How can an antibody grip a mostly helical surface where oily side chains lie among lysines and acids? Burying the oily groups is favorable, but any charge buried with them loses its water and needs a partner. The target here is ejaculatory bulb-specific protein 3 from bees (Anthophila), and the binder is an antibody Fv.

Target sequence: MLFAIFAITFAEEEEKYSSKYDDIDIDEILANPKLRNQYLDCYLGRKPCLTADAKYFKDKFPEAMATKCKKCTDKQVIFFDKAVSWFTENEPENWKKIVETAIRDAQNKEKE

Starting binder: VH: QVQLQQPGADLVRPGVSVKLSCKASGYTFSNYNMNWVKQRPGQGLEWIGMIFPIVGFTRLSQKFKDKATLTVDKSSSTAYMQLSSPTSEDSAVYYCARDSSSTFGLAYWGQGTLVTVSA VL: DIVLTQSPASLTVSLGQRATISCRASKSLKSDGSPTVEWYQQKPGQPPKLLIYRTSNLQSGIPARFSGSGSRTDFTLTINPVEADDVATYYCQQGDFFVRTFGGGTKLEIK

Computed backbone of the complex, before any changes:
């Protein structure tokens, strides 16, 4: 049983983003304007990333947006869905900037 | 209460360009991309392309790159698709459909416009 | 160029039975993560209706008798039990935020 579980997990596993930072509290981040803006400014390159998880997700979010989160862990799908929903409903100008970043990354990847 | 309103039908002469409309309501139009889908009678769904109004970005499938042009009018919350040089192969129902920000599926669809290209 | 092949093209089942619809992608994207599919139901004279997103997630308002599964190139929509209201054509769809591809469709009928 244990051997078969390991073999199945190994054979079925696709390349996914690291789960190292899957313990973040996305609801707390989005609810706190100061914390939310620190993450947004890090993502957009306006200010330094202040936490390891912010730096990690800055590098992944444009690709996750462009690919419908195909490399996301189950928790990361929830994180990105919540973040996207929050910005589209509450801060459309910042949503525009988030989308521009995702499109720019996707276009650069196609030129490679 | 997201709604996408399309005219039910449009009769089109061969070779005369036609511009199909999709009027959105119940959400902030510019924040979501709009997709267009073709369906010939008795046949399946074909993705035509998308437009993302907030940034003016468009993408068309290879099949439709020389057939369709996607535009928007943000002030009226209306997406448009123009068919150039229609032939009988362009006779179909054309849907507009909006992506969902939370699911990335096409969760909201218009009722479709039946385009008939007369001989 | 991903092609989605649905099988069967037409399916007839008895009321209360299980219906299984397959969708196969022409390529696997192992090194680039798992491909996902959406499933839509379309009744005559109506637009398509989203049933399942990201392979296995049930859209809000859809009955739990619909389920999706699969990975890599092979994806399945299951309807169990089949009800009279399920007579429709079913489409799978794959893609990313910018590009989408539909399968050819599977027509479900009740005998």
């Amino acid at each position: 049983m244990l051997f078969a579980i390991f073999a199945i997990t190994f054979a079925e596993e696709e390349e996914k983003y690291s789960s190292k930072y899957d313990d973040i509290d996305i609801d707390e981040i989005l609810a706190n304007p100061k914390l939310r803006n620190q993450y947004l400014d890090c993502y957009l390159g306006r200010k330094p990333c202040l936490t390891a998880d912010a730096k990690y997700f800055k590098d992944k979010f444009p690709e996750a947006m462009a690919t419908k989160c195909k490399k996301c862990t189950d928790k990361q799908v929830i994180f990105f869905d919540k973040a996207v929903s929050w910005f589209t409903e509450n801060e459309p100008e910042n949503w525009k900037k988030i989308v521009e970043t995702a499109i720019r990354d996707a276009q650069n990847k196609e030129k490679e | 209460q997201v709604q996408l309103q399309q005219p039910g039908a449009d009769l089109v002469r061969p070779g005369v360009s036609v511009k199909l409309s999709c009027k959105a309501s119940g959400y902030t139009f510019s924040n979501y991309n709009m997709n267009w889908v073709k369906q010939r009678p008795g046949q399946g769904l074909e993705w035509i392309g998308m437009i993302f109004p907030i940034v003016g970005f468009t993408r068309l499938s290879q099949k439709f790159k020389d057939k369709a042009t996607l535009t928007v009018d943000k002030s009226s919350s209306t997406a448009y698709m123009q068919l150039s040089s229609p032939t009988s192969e362009d006779s179909a129902v054309y849907y507009c459909a909006r992506d969902s920000s939370s699911t990335f599926g096409l969760a909201y669809w218009g009722q479709g416009t039946l385009v008939t290209v007369s001989a | 160029d991903i092609v989605l092949t649905q099988s069967p093209a037409s399916l007839t089942v008895s009321l209360g039975q299980r219906a299984t619809i397959s969708c196969r992608a022409s390529k696997s994207l192992k090194s680039d993560g798992s491909p996902t599919v959406e499933w839509y139901q379309q009744k005559p004279g109506q637009p398509p209706k989203l049933l399942i997103y990201r392979t296995s997630n049930l859209q809000s308002g859809i009955p739990a008798r619909f389920s999706g599964s699969g990975s890599r190139t092979d994806f399945t929509l299951t309807i169990n039990p089949v009800e009279a209201d399920d007579v429709a054509t079913y489409y799978c769809q794959q893609g990313d935020f910018f590009v989408r591809t539909f399968g050819g469709g599977t027509k479900l009928e009740i005998k």

Every structure and outcome below reflects how a computer model sees the interface, and none comes from an experiment. Binder residues carry VH or VL and are numbered sequentially along each chain, not by an antibody scheme. Residues without a prefix belong to the target. Each variant is built on, and compared with, the running best, initially the starting binder.

## Variant 1: VH 59, VL 38 and 96

What happens when VH R59N, VL E38Y and VL D96L remove three charges? VH R59 forms a salt bridge with E110, VL E38 forms one with K68, and VL D96 rests against T67.

Predicted affinity is lower, so the starting binder stays. The variant has no reliable placement. Losing both salt bridges is a plausible cause, though the three effects cannot be separated.

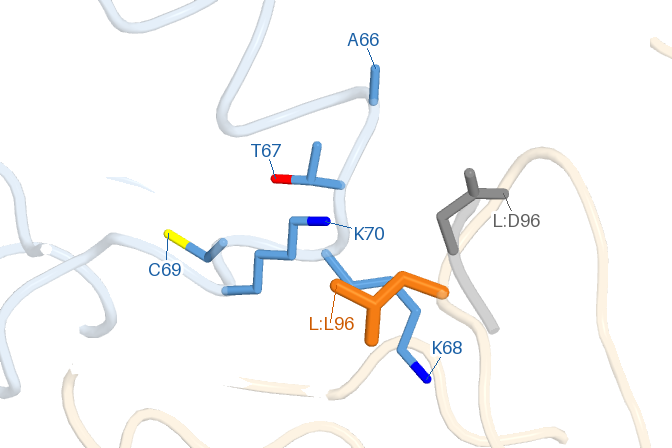
VL D96L is laid onto the earlier pose near A66 through K70, with the old side chain gray, the new one orange and the target blue. The close-ups each come from a single predicted structure, whose polar contacts are dashed; the text follows the consensus of the predictions, so the two can differ.

## Variant 2: VH 100 and 103

Does CDR-H3 benefit from the bulkier VH S100L and VH T103W? Neither original residue touches the target consistently.

The pair gives a predicted gain and becomes the running best. VH W103 lies against F61, A64, M65, K68, F80 and V84, while VH L100 makes no lasting contact. The large ring probably supplies the gain by covering a mostly nonpolar patch beyond threonine's reach.

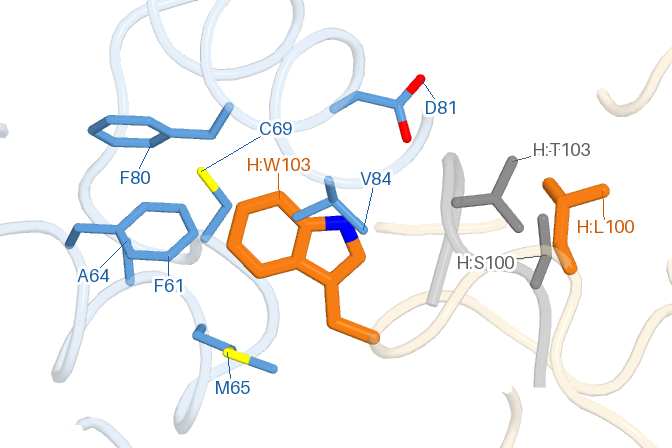
VH T103W and VH S100L are shown near F61, M65, F80 and V84, with the old binder laid onto the new pose.

## Variant 3: VH 31 and VL 32

Can VH N31I and VL D32Y stand in for two polar residues? VH N31 touches and hydrogen-bonds with T88 and W95. VL D32 pairs with K70 but sits near the like-charged E63.

A large predicted loss rules them out, and the pose becomes uncertain. The new side chains can replace neither the amide's hydrogen bonding nor the salt bridge, which may outweigh any relief near E63.

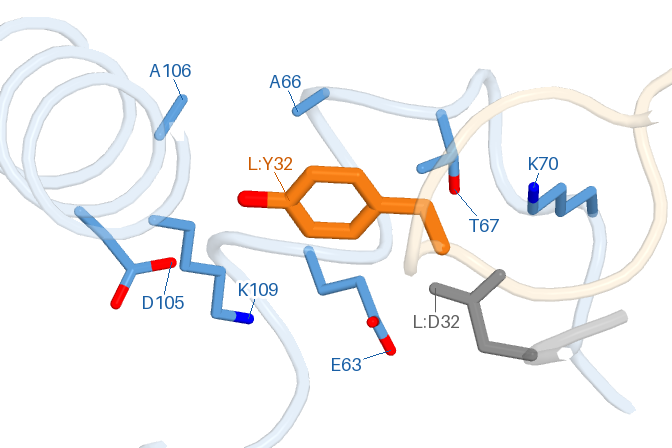
VL D32Y is laid onto the earlier pose near E63, T67 and K70.

## Variant 4: VL 95 and 98

How does CDR-L3 take VL G95F with VL F98H? The glycine only grazes K68, and the phenylalanine leans on A106.

This variant is predicted to bind far worse and is dropped. With no dependable structure, the cause is open: a ring may not fit in glycine's place, or polar histidine may suit A106 poorly.

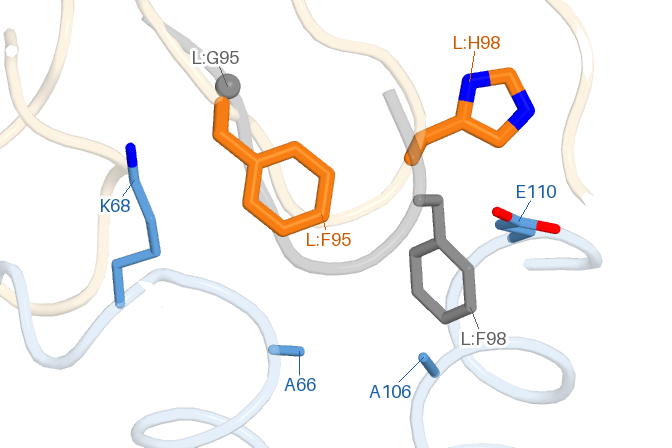
VL F98H and VL G95F are laid onto the earlier pose near A66, K68, A106 and E110.

## Variant 5: VH 99 and VL 31

What comes of the modest lengthenings VH D99E and VL S31N? Neither old residue holds a steady contact.

Predicted affinity is higher, and both mutations are carried forward. VH E99 forms a salt bridge with K68, and VL N31 hydrogen-bonds to E15. Extra length probably brings each polar group within reach of a partner, though their shares are unknown.

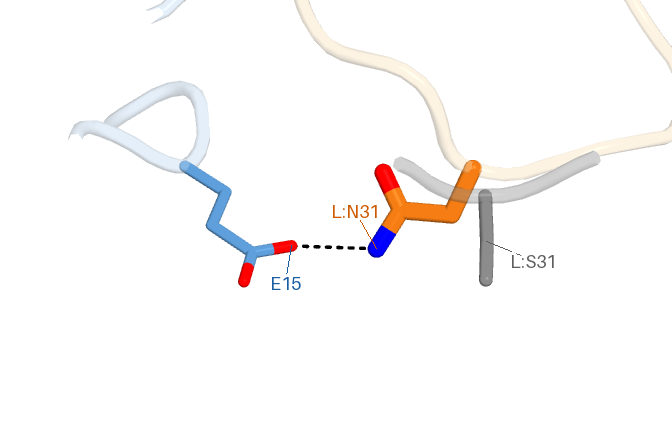
VL S31N is shown with E15.

## Variant 6: VH 102

Does CDR-H3 have room for proline, as in VH S102P? The serine has no regular partner on the target.

The mutation is expected to help and joins the running best. VH P102 nestles against V84 and W95, so it likely adds nonpolar contact, and it may stiffen the loop. Elsewhere, VL S34 gains hydrogen bonds to E14 and K70, while VL N31 loses its bond to E15.

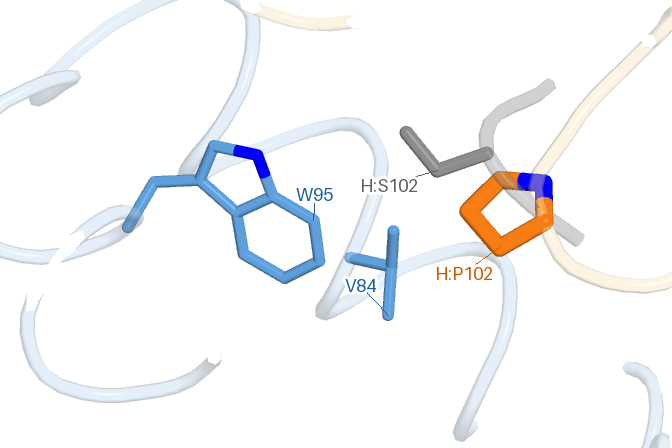
VH S102P is shown with V84 and W95.

## Variant 7: VH 31, 57 and 59

What do VH N31D, VH F57T and VH R59P do together? The asparagine hydrogen-bonds to the T88 backbone, the phenylalanine covers I103, and the arginine pairs with E110.

Predicted affinity is much lower, and the running best stands. No clear pose emerges. Giving up a hydrogen-bond donor, an aromatic ring and a positive charge at once could explain this, without singling out any of them.

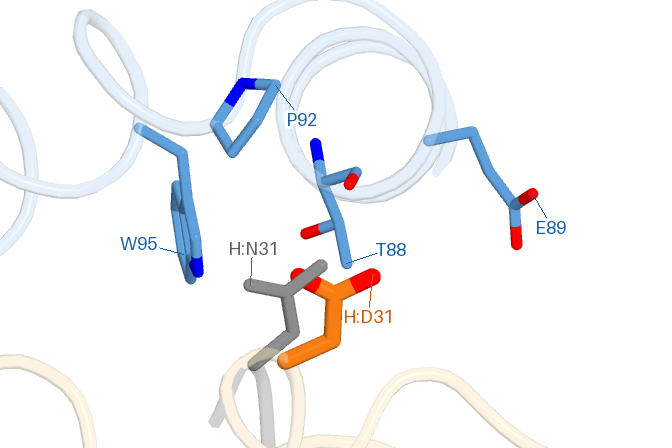
VH N31D is laid onto the earlier pose near T88, E89, P92 and W95.

## Variant 8: VL 38

How much does VL E38G matter on its own? The glutamate forms a salt bridge with K68.

It brings a large predicted loss and is discarded. The model cannot place the binder with confidence. K68 probably needs this countercharge, although glycine could also unsettle the antibody locally.

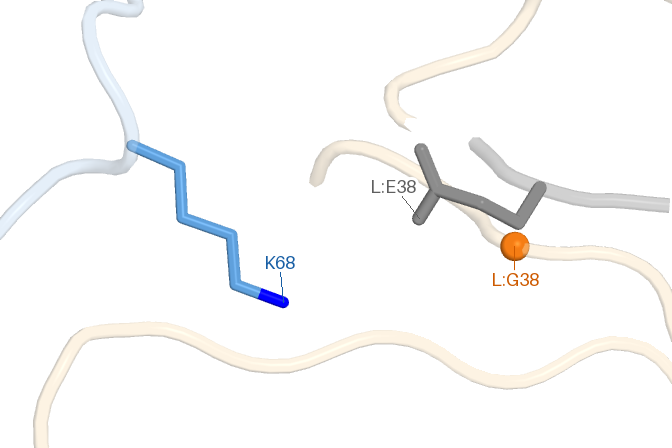
VL E38G is shown with K68.

## Variant 9: VH 31 and VL 38

What if VL E38D keeps the charge, and VH N31Y adds a ring? The residues replaced pair with K68 and hydrogen-bond to T88, respectively.

The combination is expected to hurt badly, so neither is kept. Both new residues lack steady contacts, and VL D32 loses its salt bridge to K70. Aspartate may be too short to reach K68, but the tyrosine could be equally responsible.

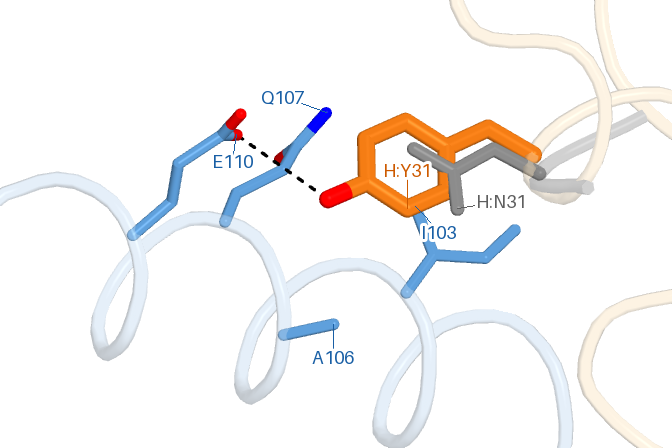
VH N31Y is shown near I103, A106, Q107 and E110, with the old binder laid onto the new pose.

## Variant 10: VL 54

What follows from reversing a charge in CDR-L2 with VL R54D? The arginine hydrogen-bonds to the backbones of K68 and C69 and lies against V77.

The variant is predicted to bind much worse and is set aside. Its position on the target is unresolved. Arginine can donate hydrogen bonds to backbone carbonyls, whereas aspartate is shorter and cannot, which likely removes an anchor.

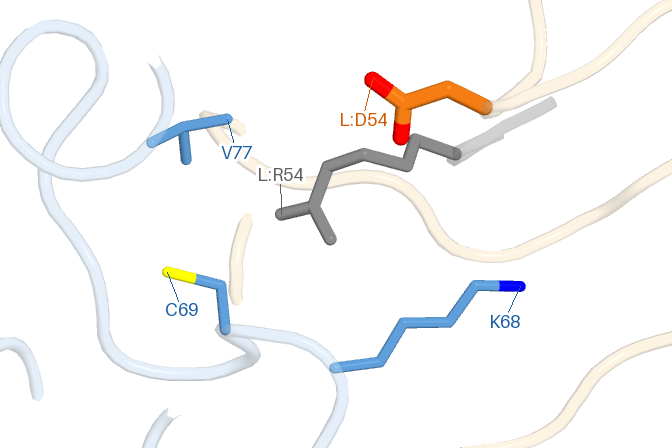
VL R54D is shown with K68, C69 and V77.

## Variant 11: VL 29, 36 and 99

Can VL L29D, VL T36I and VL V99S make a difference? None of the three old residues contacts the target consistently.

They yield a predicted gain, and all enter the running best. Only VL I36 finds a partner, K70, perhaps along the lysine's hydrocarbon stem. The other two could act through loop shape or contribute nothing.

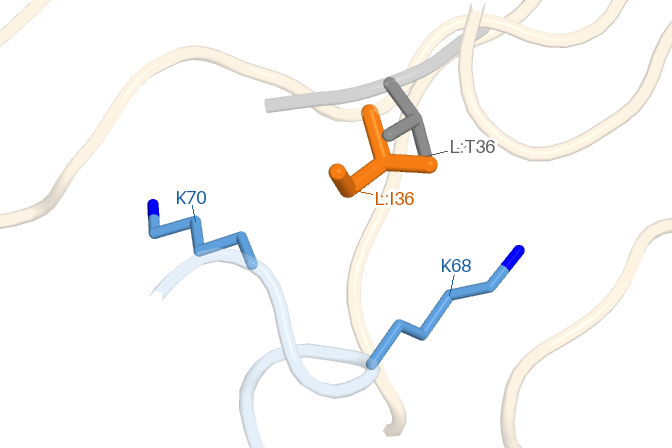
VL T36I is shown with K68 and K70.

## Variant 12: VH 52 and 103

How do the smaller VH F52I and VH W103F fare? VH F52 touches W95 and V99. VH W103 spans the patch around F61, M65, F80 and V84 and hydrogen-bonds to D81.

Predicted affinity is higher, making this the running best. VH I52 meets I103, and VH F103 retains M65, K68, C69, F80 and D81. The ring touches fewer residues and loses its hydrogen bond, so the contacts do not readily explain the gain. A better overall fit is possible.

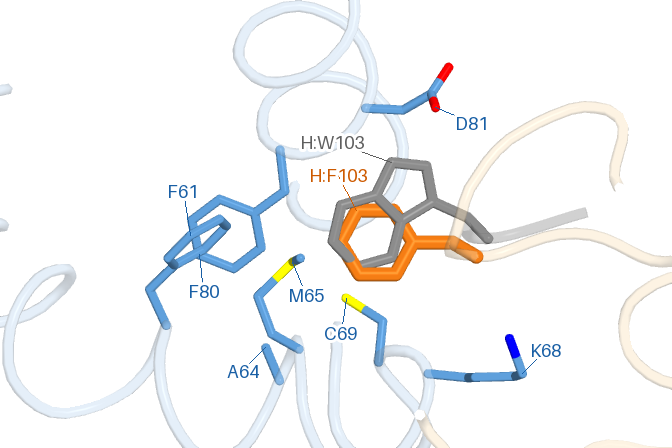
VH W103F is shown with F61, A64, M65, K68, C69, F80 and D81.

## Variant 13: VH 103 and VL 54

What is the effect of VH F103E with VL R54K? The ring sits against M65, F80 and their neighbors, and the arginine holds the K68 and C69 backbones.

The predicted loss is large, and the variant goes no further. It has no trustworthy pose. Glutamate would put charge on an oily patch beside D81, and lysine may not reproduce arginine's spread of hydrogen bonds. Either could suffice.

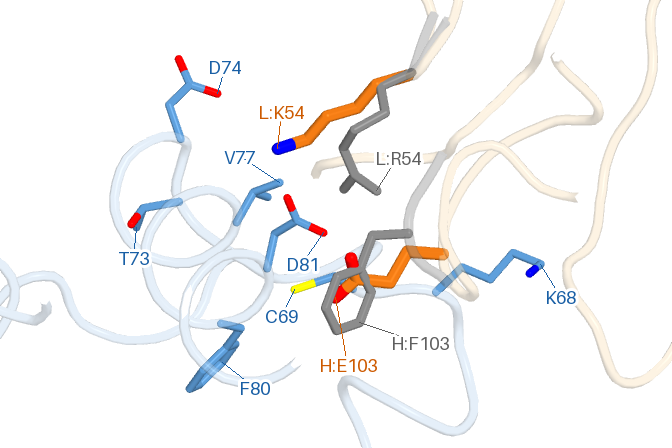
VH F103E and VL R54K are laid onto the earlier pose near K68, C69, V77, F80 and D81.

## Variant 14: VH 54 and 57

Does CDR-H2 accept VH I54P and VH F57L? The isoleucine touches K96 and V99, and the phenylalanine touches I103.

This pair is predicted to bind worse, leaving the running best unchanged. VH P54 contacts W95 and K96, and VH L57 still meets I103. However, VH R59 loses its salt bridge to E110, suggesting that a shift in the loop costs more than new contacts elsewhere repay.

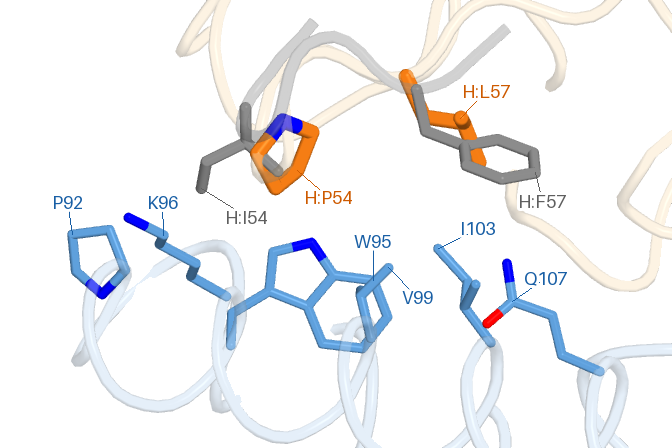
VH I54P and VH F57L are shown near W95, K96, V99 and I103.

## Variant 15: VH 103

What does VH F103D do alone? The phenylalanine contacts M65, K68, C69, F80 and D81.

Predicted affinity is far lower, so phenylalanine stays. No convincing complex forms in the model. Despite the nearby K68, a small acid probably leaves the nonpolar patch uncovered and repels D81, consistent with variant 13.

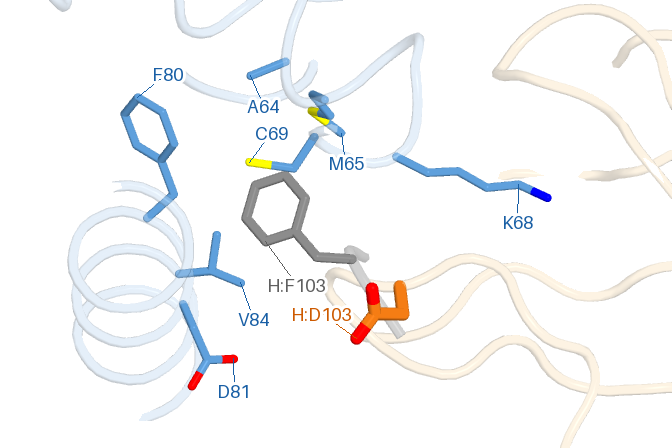
VH F103D is laid onto the earlier pose near M65, K68, F80, D81 and V84.

## Variant 16: VL 100

Does VL R100K alter an encounter between like charges? The arginine lies close to K68.

Predicted affinity is essentially unchanged, and arginine is retained. Lysine sits near K68 too, so any repulsion presumably persists. VH E99 loses its salt bridge while other contacts appear, with little net effect.

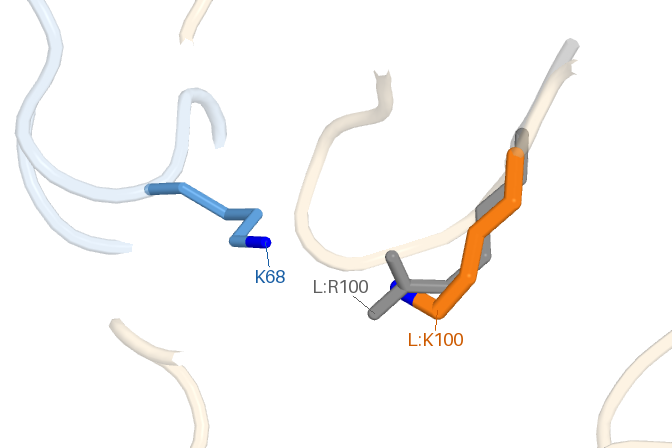
VL R100K is shown with K68.

## Variant 17: VL 97

Can leucine do the ring's job in VL F97L? VL F97 touches M65, A66, A102, I103 and A106, and its backbone hydrogen-bonds to that of A66.

The result is a predicted loss, and the mutation is not adopted. VL L97 keeps the backbone bond but touches only A66. Leucine appears too small to span the two helical segments.

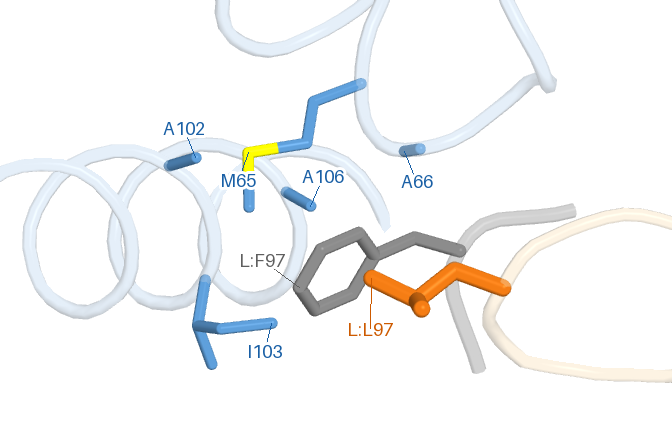
VL F97L is shown with M65, A66, A102, I103 and A106.

## What the predictions favor

The overall best is variant 12, which has a confidently modelled interface and is predicted to bind far better than the start. It carries VH F52I, D99E, S100L, S102P and T103F, and VL L29D, S31N, T36I and V99S.

Final binder: VH: QVQLQQPGADLVRPGVSVKLSCKASGYTFSNYNMNWVKQRPGQGLEWIGMIIPIVGFTRLSQKFKDKATLTVDKSSSTAYMQLSSPTSEDSAVYYCARELSPFFGLAYWGQGTLVTVSA VL: DIVLTQSPASLTVSLGQRATISCRASKSDKNDGSPIVEWYQQKPGQPPKLLIYRTSNLQSGIPARFSGSGSRTDFTLTINPVEADDVATYYCQQGDFFSRTFGGGTKLEIK

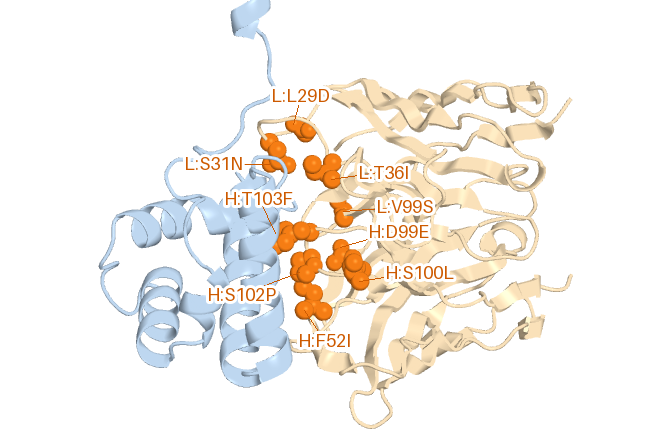
The final complex shows the target in pale blue, the binder in pale orange and the side chains that differ from the start as orange spheres.

The predictions favor aromatic rings on two nonpolar patches: VH 103 against M65 and F80, and VL 97 between A66 and I103. Proline at VH 102 adds contact with V84. CDR-H2 and VL F98 supply further hydrophobic cover around I103, though their roles are tested only in combinations.

Among polar contacts, the predictions favor arginine at VL 54 for the K68 and C69 backbones, and glutamates near K68. VH E99 makes that salt bridge in the final model, while the one from VL E38 comes and goes between models, despite the large predicted cost of glycine there. VH N31 at T88 and VH R59 at E110 also seem worth keeping, although neither is mutated alone.

The changes to avoid are an acid at VH 103 or VL 54, removal of the VL 38 side chain, and shrinking the VL 97 ring to leucine.